# A nanobody against the membrane-associated initiation of head vertex protein

A binder at this site had to cover strands where greasy side chains lay among charged and polar ones, with helices alongside. Burying hydrocarbon is generally favorable, but burying a polar group costs energy unless it finds a partner. The target was the protein called membrane-associated initiation of head vertex, or possibly one domain of it. All structures and outcomes here were computed, and none was tested experimentally.

Target sequence: MKITTEQALIDKGREILESHLEDIQRTPGYLGWRIQEAVDFLPRKNKEIEVRSLFLLVKVDGDAIYKDVASHIEQIEEKAYKEFADLVVEHNIEGKVNIFILMDFEES

Starting nanobody: QVQLQESGGGLVQPGGSLRLSCAASGTISINSAMGWYRQAPGKERELVASIVGRDNINYAESVEGRFTISRDNVKNTLYLQMNSLKPEDTAMYYCRDTITESWGQGTQVTVSS

Computed backbone of the complex, before any changes:
């Protein structure tokens, strides 16, 4: 049950991130996207907990204006985060699964 | 590949302050999911502070209220402001990128009278 529950949260997170791809592709300087899962460890009263995060990485032209890219991405991330949080609030109390949309500027 | 370079460590008296910097470079911008870890002699490496995305920030209980993590996305640089330093904060401090799981070489912080 625990593993199945965390995987269900991951699957929902991926579904939500993918639902925003049309808007992501309109990012100034957009070059591509990918989704990557990564694990980190956070200090708690227990010695550590695993945090599984989905990262939608948006590849952007290195010459794009940072503020324009950031404004676009942060708006989408806020929507996606709210959708995820609203959907999973009772199943993700400790925040063991997170989603993010990050900018990855290409070196020019 | 991402490369991480820490700086700003040193010797300081108890109650003092230091600011650590971690410059990130490489083919993927990774400073959006980064953290500071420390390791004292004979102890396991532990998370000190992390910042992911816009405002997902976490601190170890032992440093909360005294340390502040921040990031300059234009310079691809991660900072750790360390105030009210204690002898217990003595350690090698490492910068880490979560996405690529890359580590810097570390910078030594020594708090001693």
């Amino acid at each position: 049950m625990k593993i199945t529950t965390e995987q269900a949260l991951i699957d929902k997170g991926r579904e939500i991130l993918e639902s925003h791809l049309e808007d992501i592709q309109r990012t100034p300087g957009y070059l591509g996207w990918r989704i990557q899962e990564a694990v980190d460890f956070l200090p708690r009263k227990n010695k550590e907990i695993e945090v599984r995060s989905l990262f939608l990485l948006v590849k952007v032209d290195g010459d794009a204006i940072y503020k324009d890219v950031a404004s676009h991405i942060e708006q989408i991330e806020e929507k996606a985060y709210k959708e995820f949080a609203d959907l999973v609030v009772e199943h993700n109390i400790e925040g063991k699964v997170n989603i993010f949309i990050l900018m990855d500027f290409e070196e020019s | 590949q991402v490369q991480l370079q820490e700086s700003g460590g040193g010797l300081v008296q108890p109650g003092g302050s230091l600011r650590l910097s971690c410059a990130a470079s490489g083919t993927i911008s990774i400073n959006s999911a980064m953290g500071w870890y420390r390791q004292a002699p004979g102890k396991e490496r532990e998370l000190v502070a992390s910042i992911v995305g816009r405002d997902n920030i976490n601190y170890a209980e032992s440093v909360e209220g005294r340390f502040t993590i921040s990031r300059d996305n234009v310079k691809n640089t991660l900072y750790l402001q360390m105030n009210s330093l204690k002898p217990e904060d003595t350690a090698m401090y490492y910068c880490r990128d979560t996405i690529t799981e890359s580590w810097g070489q570390g910078t030594q912080v020594t708090v001693s009278s």

Numbering runs sequentially along each chain and follows no antibody scheme. Every change was made in the binder, on the running best, which was initially the starting design.

## CDR2 and CDR3 across the strands

The first variant combined p.Asn58Pro in CDR2 with p.Arg96Val in CDR3. Asn58 had rested against the target's Leu42, and Arg96 had formed a salt bridge with its Asp40. Predicted binding was far weaker, and no reliable pose emerged. Either the lost charge pair or proline's backbone constraint could have been responsible.

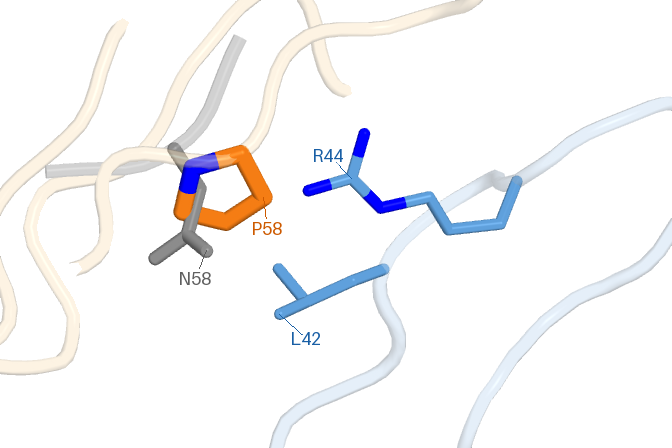
The p.Asn58Pro change near target Leu42 and Arg44, with the old side chain gray, the new one orange and target residues blue. Only one of the repeated predictions is pictured each time, with dashes for its possible hydrogen bonds; the text follows the consensus of the predictions, so the two can differ.

Next came p.Gly26Lys in CDR1 and p.Ile99His in CDR3. Gly26 had no consistent partner, while Ile99 lay against the target's Phe55 and Leu57 and made a backbone hydrogen bond to its Gln36. The variant ranked far worse and could not be placed with confidence. Polar histidine may have suited that greasy patch poorly, though the lysine was not tested separately.

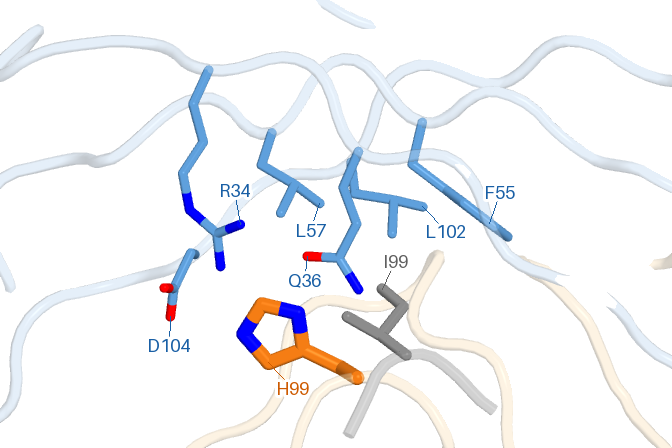
The p.Ile99His change among target Gln36, Phe55 and Leu57.

The pair p.Val52Ala and p.Arg96Ser altered a CDR2 residue touching the target's Phe100 and the arginine paired with its Asp40. This was predicted to impair binding severely, leaving the pose uncertain. Both side chains shrank, plausibly sacrificing nonpolar contact and charge pairing together.

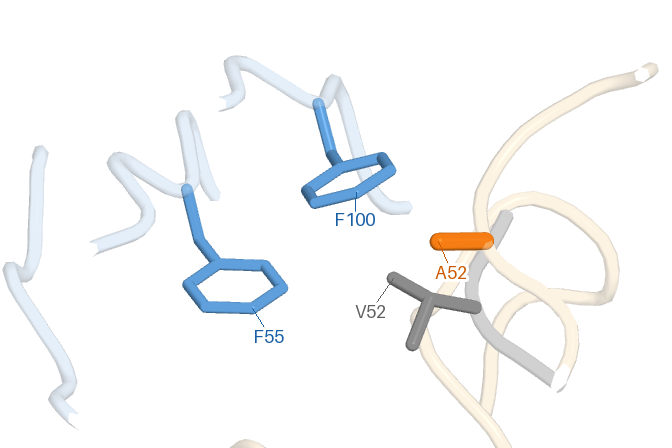
The p.Val52Ala change beside target Phe55 and Phe100.

With p.Ala33Ser in CDR1 came p.Gly53Glu in CDR2. Ala33 had contacted the target's Phe55, and Gly53 had grazed its Leu102. Predicted binding fell sharply, with no dependable pose. Both changes brought polar groups toward nonpolar surface, a possible reason.

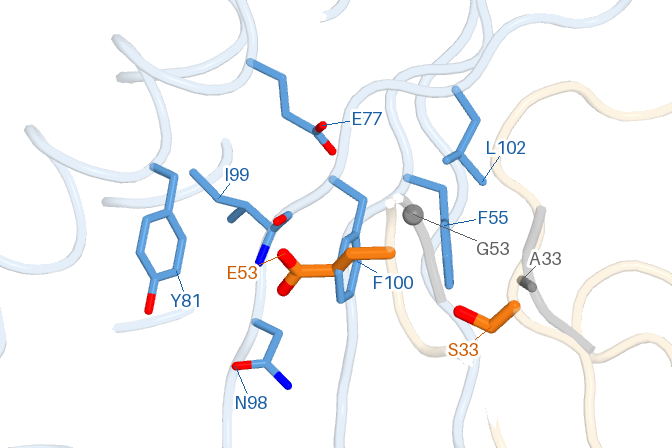
The p.Gly53Glu and p.Ala33Ser changes laid onto the earlier design's pose, near target Phe55, Glu77, Phe100 and Leu102.

## CDR2 position 58 and its neighbors

On its own, p.Asn58Leu replaced the amide beside the target's Leu42. It was predicted to improve binding greatly and became the running best. Leu58 settled against the target's Val51, and the pose shifted. The binder's Ala60 and Glu61 reached target Pro43, the latter through a backbone-to-backbone hydrogen bond, and its Tyr37 leaned on target Asp40. Binder Leu47 lost contact with Pro43, as did binder Thr98 with Asp40. Leucine is about asparagine's size, so the gain probably came from offering hydrocarbon to a nonpolar patch.

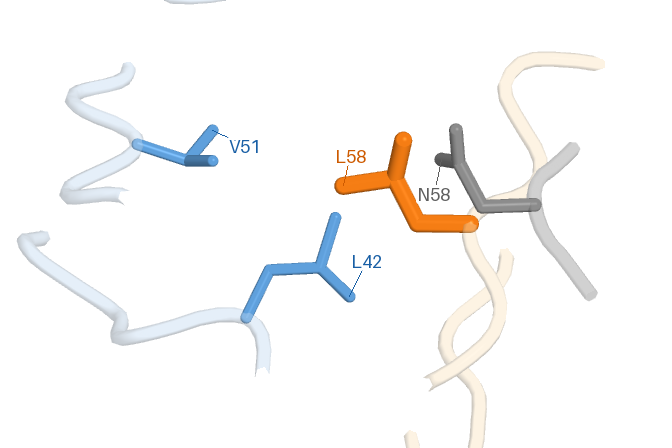
The p.Asn58Leu change near target Leu42 and Val51.

Then p.Leu58Asp replaced the leucine touching the target's Val51. The variant ranked far worse, and its placement was unreliable. Aspartate is similar in shape but charged, which suggested that this spot disfavored a group so costly to strip of water.

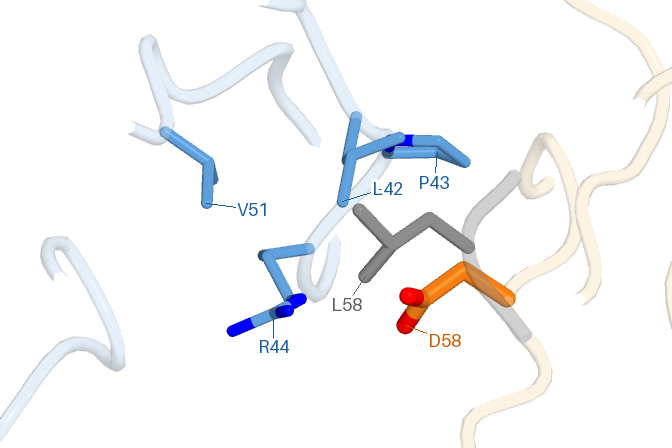
The p.Leu58Asp change near target Leu42, Pro43, Arg44 and Val51.

Another variant joined p.Leu58Phe, at the same Val51 contact, with p.Tyr59Ile, whose tyrosine had brushed the target's Leu42 and Arg44. Predicted binding was much weaker. Phe58 only skimmed Arg44, Ile59 had no lasting partner, and binder Glu64 lost a salt bridge to Arg44. The ring may have fitted poorly where leucine sat, although removing the tyrosine could also have mattered.

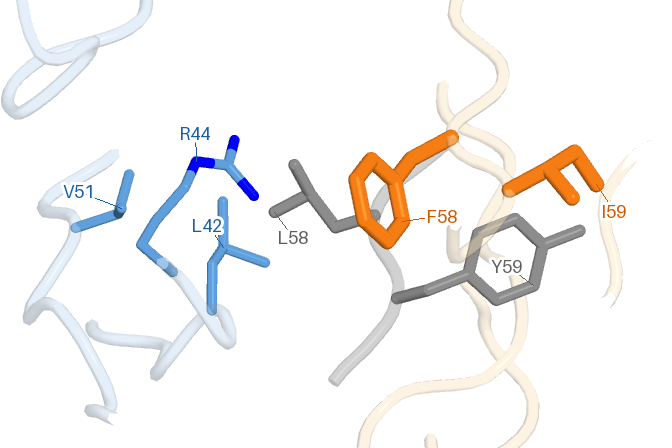
The p.Leu58Phe and p.Tyr59Ile changes near target Leu42, Arg44 and Val51.

The single change p.Asn56Leu altered a CDR2 residue lying against the target's Phe100. It was predicted to impair binding. Leu56 kept that contact and also reached the target's Asn98, so the contacts did not explain the decline.

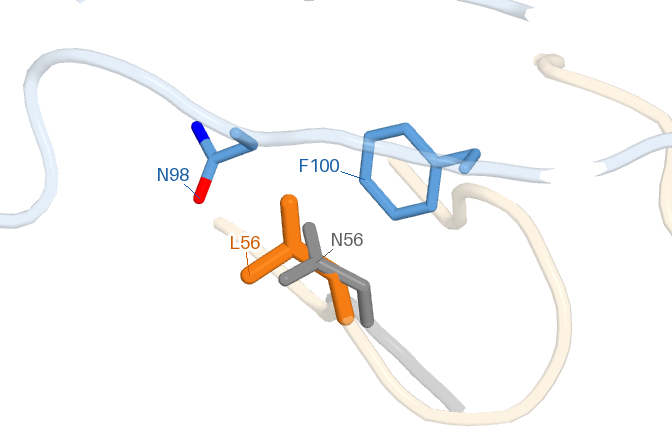
The p.Asn56Leu change beside target Asn98 and Phe100.

## The loops around the target's Phe55 and Phe100

One variant carried p.Thr27Val and p.Ser32Thr in CDR1, plus p.Ile99Tyr. Thr27 had touched the target's Glu107, and Ser32 had grazed its Leu102. Ile99 had met target Phe55, Leu57 and Leu102 while hydrogen-bonding to Gln36 through its backbone. The combination ranked far worse and gave no trustworthy pose. Tyrosine, like histidine, may have been too bulky or polar there, but neither was tested alone.

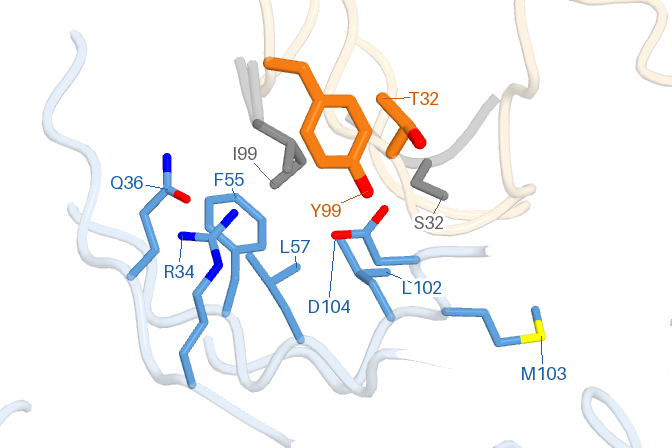
The p.Ile99Tyr and p.Ser32Thr changes laid onto the earlier design's pose, near target Gln36, Phe55, Leu57 and Leu102.

The changes p.Asn56Phe and p.Thr98Ile, the latter in CDR3, replaced polar residues touching the target's Phe100 and Phe55, respectively. Predicted binding was stronger, and both entered the running best. Phe56 lay against target Asn98 and Phe100, Ile98 stayed on Phe55, and binder Arg96 formed the salt bridge to Asp40 also seen in the starting design. Isoleucine keeps threonine's branching without its hydroxyl, and a flat ring may have suited Phe100 better than leucine had. The credit could not be divided.

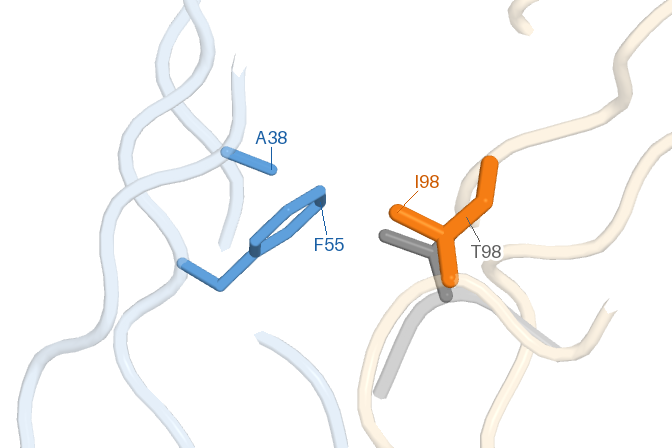
The p.Thr98Ile change near target Ala38 and Phe55.

Next, p.Ile30Glu in CDR1 accompanied p.Phe56Asn and p.Ile98Leu. Ile30 had lacked a regular partner, Phe56 had covered the target's Asn98 and Phe100, and Ile98 had touched its Phe55. Predicted binding was essentially unchanged, so the running best stood. Glu30 brushed target Tyr66 and Leu102, Asn56 retained only Phe100, and Leu98 just reached Gln36. Binder Asn31 gained contact with target Met103, including a hydrogen bond to its backbone. This may have offset the losses, which included the binder's Leu58 on Val51, its Ile99 on Leu102 and its Arg96 salt bridge.

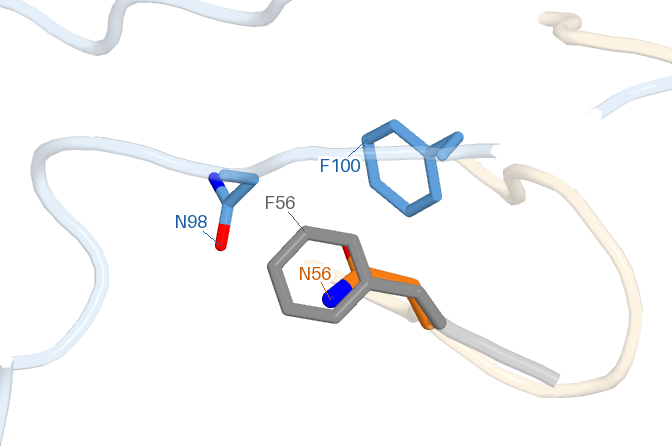
The p.Phe56Asn change beside target Asn98 and Phe100.

The following variant combined p.Ser29Asp and p.Ile30Glu, at CDR1 positions without stable contacts, with p.Val52Ile, whose valine had touched the target's Phe55 and Phe100. It ranked better and became the running best. Asp29 found no partner, Glu30 skimmed target Tyr66 and Leu102, and Ile52 kept both aromatic neighbors. Binder Asn31 again engaged Met103, and binder Arg54 gained a salt bridge to target Glu77, though binder Ile99 left Leu102. Both variants introducing Glu30 gained the Asn31 contacts, hinting that it repositioned CDR1. Isoleucine may also have filled its space more fully, but no change was isolated.

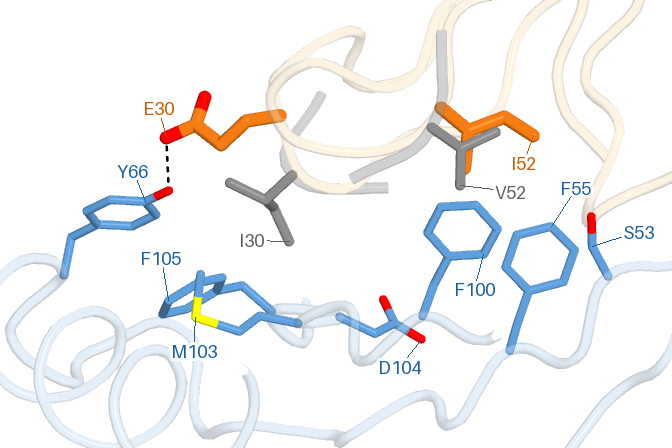
The p.Val52Ile and p.Ile30Glu changes near target Phe55, Tyr66, Phe100 and Met103.

## Between the strands and the helices

The pair p.Gly53Leu and p.Leu58Asn changed the glycine grazing the target's Leu102 and the leucine on its Val51. Predicted binding was far weaker, with no credible pose. The reversal at 58 undid a large predicted gain and might alone have explained this. Position 53 may also have lacked room for a side chain, whether leucine or glutamate.

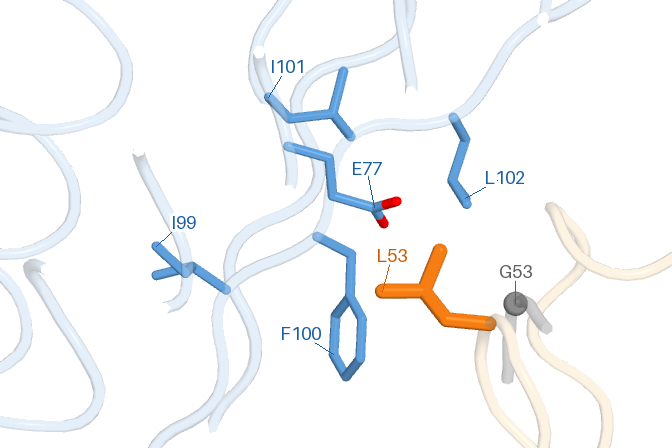
The p.Gly53Leu change near target Glu77, Phe100 and Leu102.

Alone, p.Ile52Met replaced the side chain against the target's Phe55 and Phe100. The variant ranked about the same and was not carried forward. Methionine touched both rings, suggesting that nonpolar bulk mattered more here than branching.

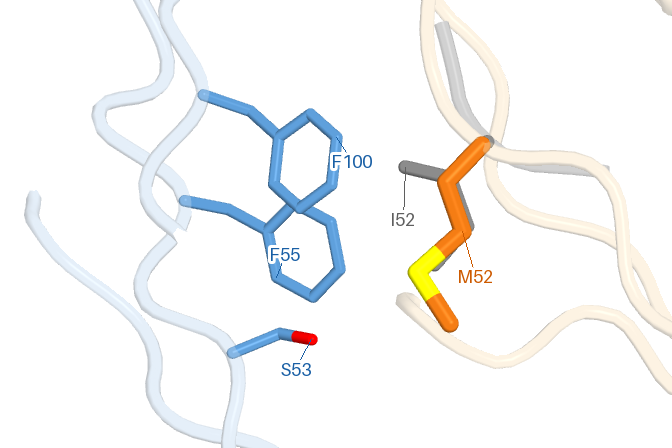
The p.Ile52Met change near target Ser53, Phe55 and Phe100.

Another combination was p.Arg54Val, p.Phe56Trp and p.Ile99Val. Arg54 in CDR2 had formed salt bridges with the target's helical Glu74 and Glu77, and Phe56 had covered its Asn98 and Phe100. Ile99 had met target Gln36, Phe55 and Leu57. Together the changes were predicted to impair binding. Val54 made no lasting contact, whereas Trp56 added target Val51 and Val99 kept isoleucine's partners. The lost salt bridges were the most visible explanation, though an unproven one.

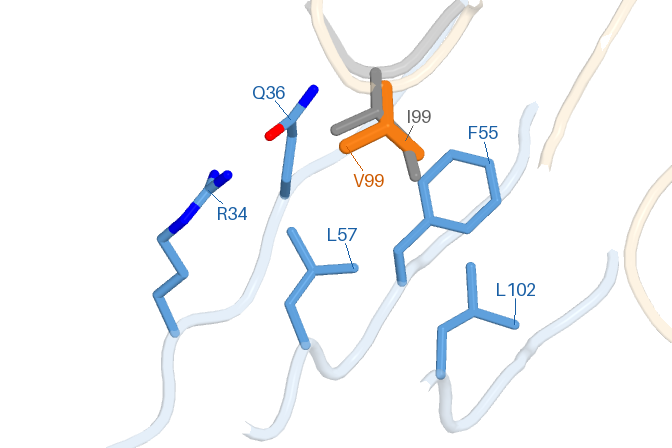
The p.Ile99Val change among target Gln36, Phe55 and Leu57.

In p.Glu30Trp with p.Phe56Thr, the outgoing glutamate had brushed the target's Tyr66 and Leu102, and the phenylalanine had lain on its Asn98 and Phe100. This variant ranked worse. Trp30 hydrogen-bonded to target Tyr66 and touched Ala70 and Met103. Binder Asp29 also bonded to Tyr66, and binder Arg54 pressed against Glu74, while Thr56 kept only Phe100. Losing the ring may have outweighed these additions, or tryptophan may itself have been costly.

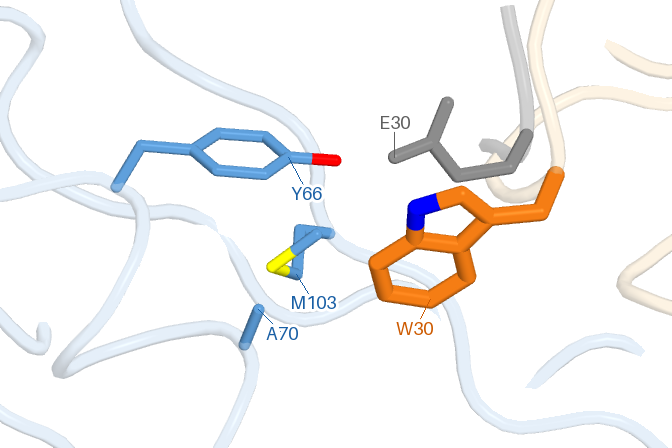
The p.Glu30Trp change near target Tyr66, Ala70 and Met103.

## The interface as a whole

The best design overall carried p.Ser29Asp, p.Ile30Glu, p.Val52Ile, p.Asn56Phe, p.Asn58Leu and p.Thr98Ile. It ranked far better than the start, and its interface was predicted with confidence.

Final nanobody: QVQLQESGGGLVQPGGSLRLSCAASGTIDENSAMGWYRQAPGKERELVASIIGRDFILYAESVEGRFTISRDNVKNTLYLQMNSLKPEDTAMYYCRDIITESWGQGTQVTVSS

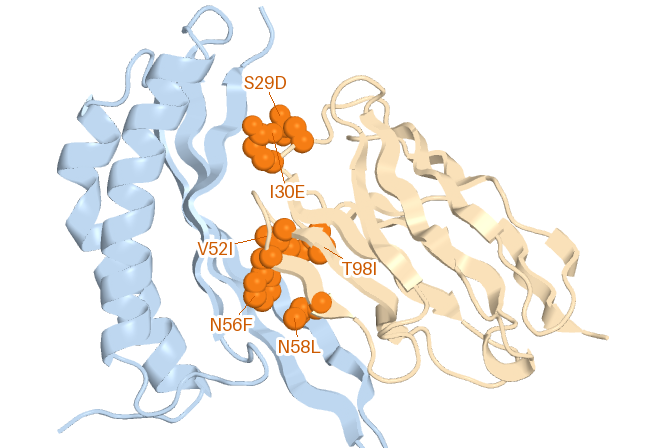
The final complex, with the target pale blue, the binder pale orange and the side chains that differ from the start as orange spheres.

The predictions favored nonpolar side chains of suitable shape over the target's strands. The clearest case was binder Leu58 against target Val51. Isoleucine or methionine served at binder position 52, against target Phe55 and Phe100. Binder Phe56 on Phe100 and Ile98 on Phe55 were favored as a pair, and binder Ala33 and Ile99 completed the cover of Phe55.

Around this core, the favored design paired binder Arg96 and Tyr37 with target Asp40, and binder Arg54 with target Glu74 and Glu77. The binder's Asn31, Glu61 and Ile99 hydrogen-bonded to the target's Met103, Pro43 and Gln36, respectively.

The predictions argued against aspartate or asparagine at binder position 58 and leucine at 56. More tentatively, since other changes came along, they disfavored removing either arginine, shrinking position 52, replacing Gly53, or placing a ring at 58 or 99. Added contacts alone did not guarantee stronger predicted binding.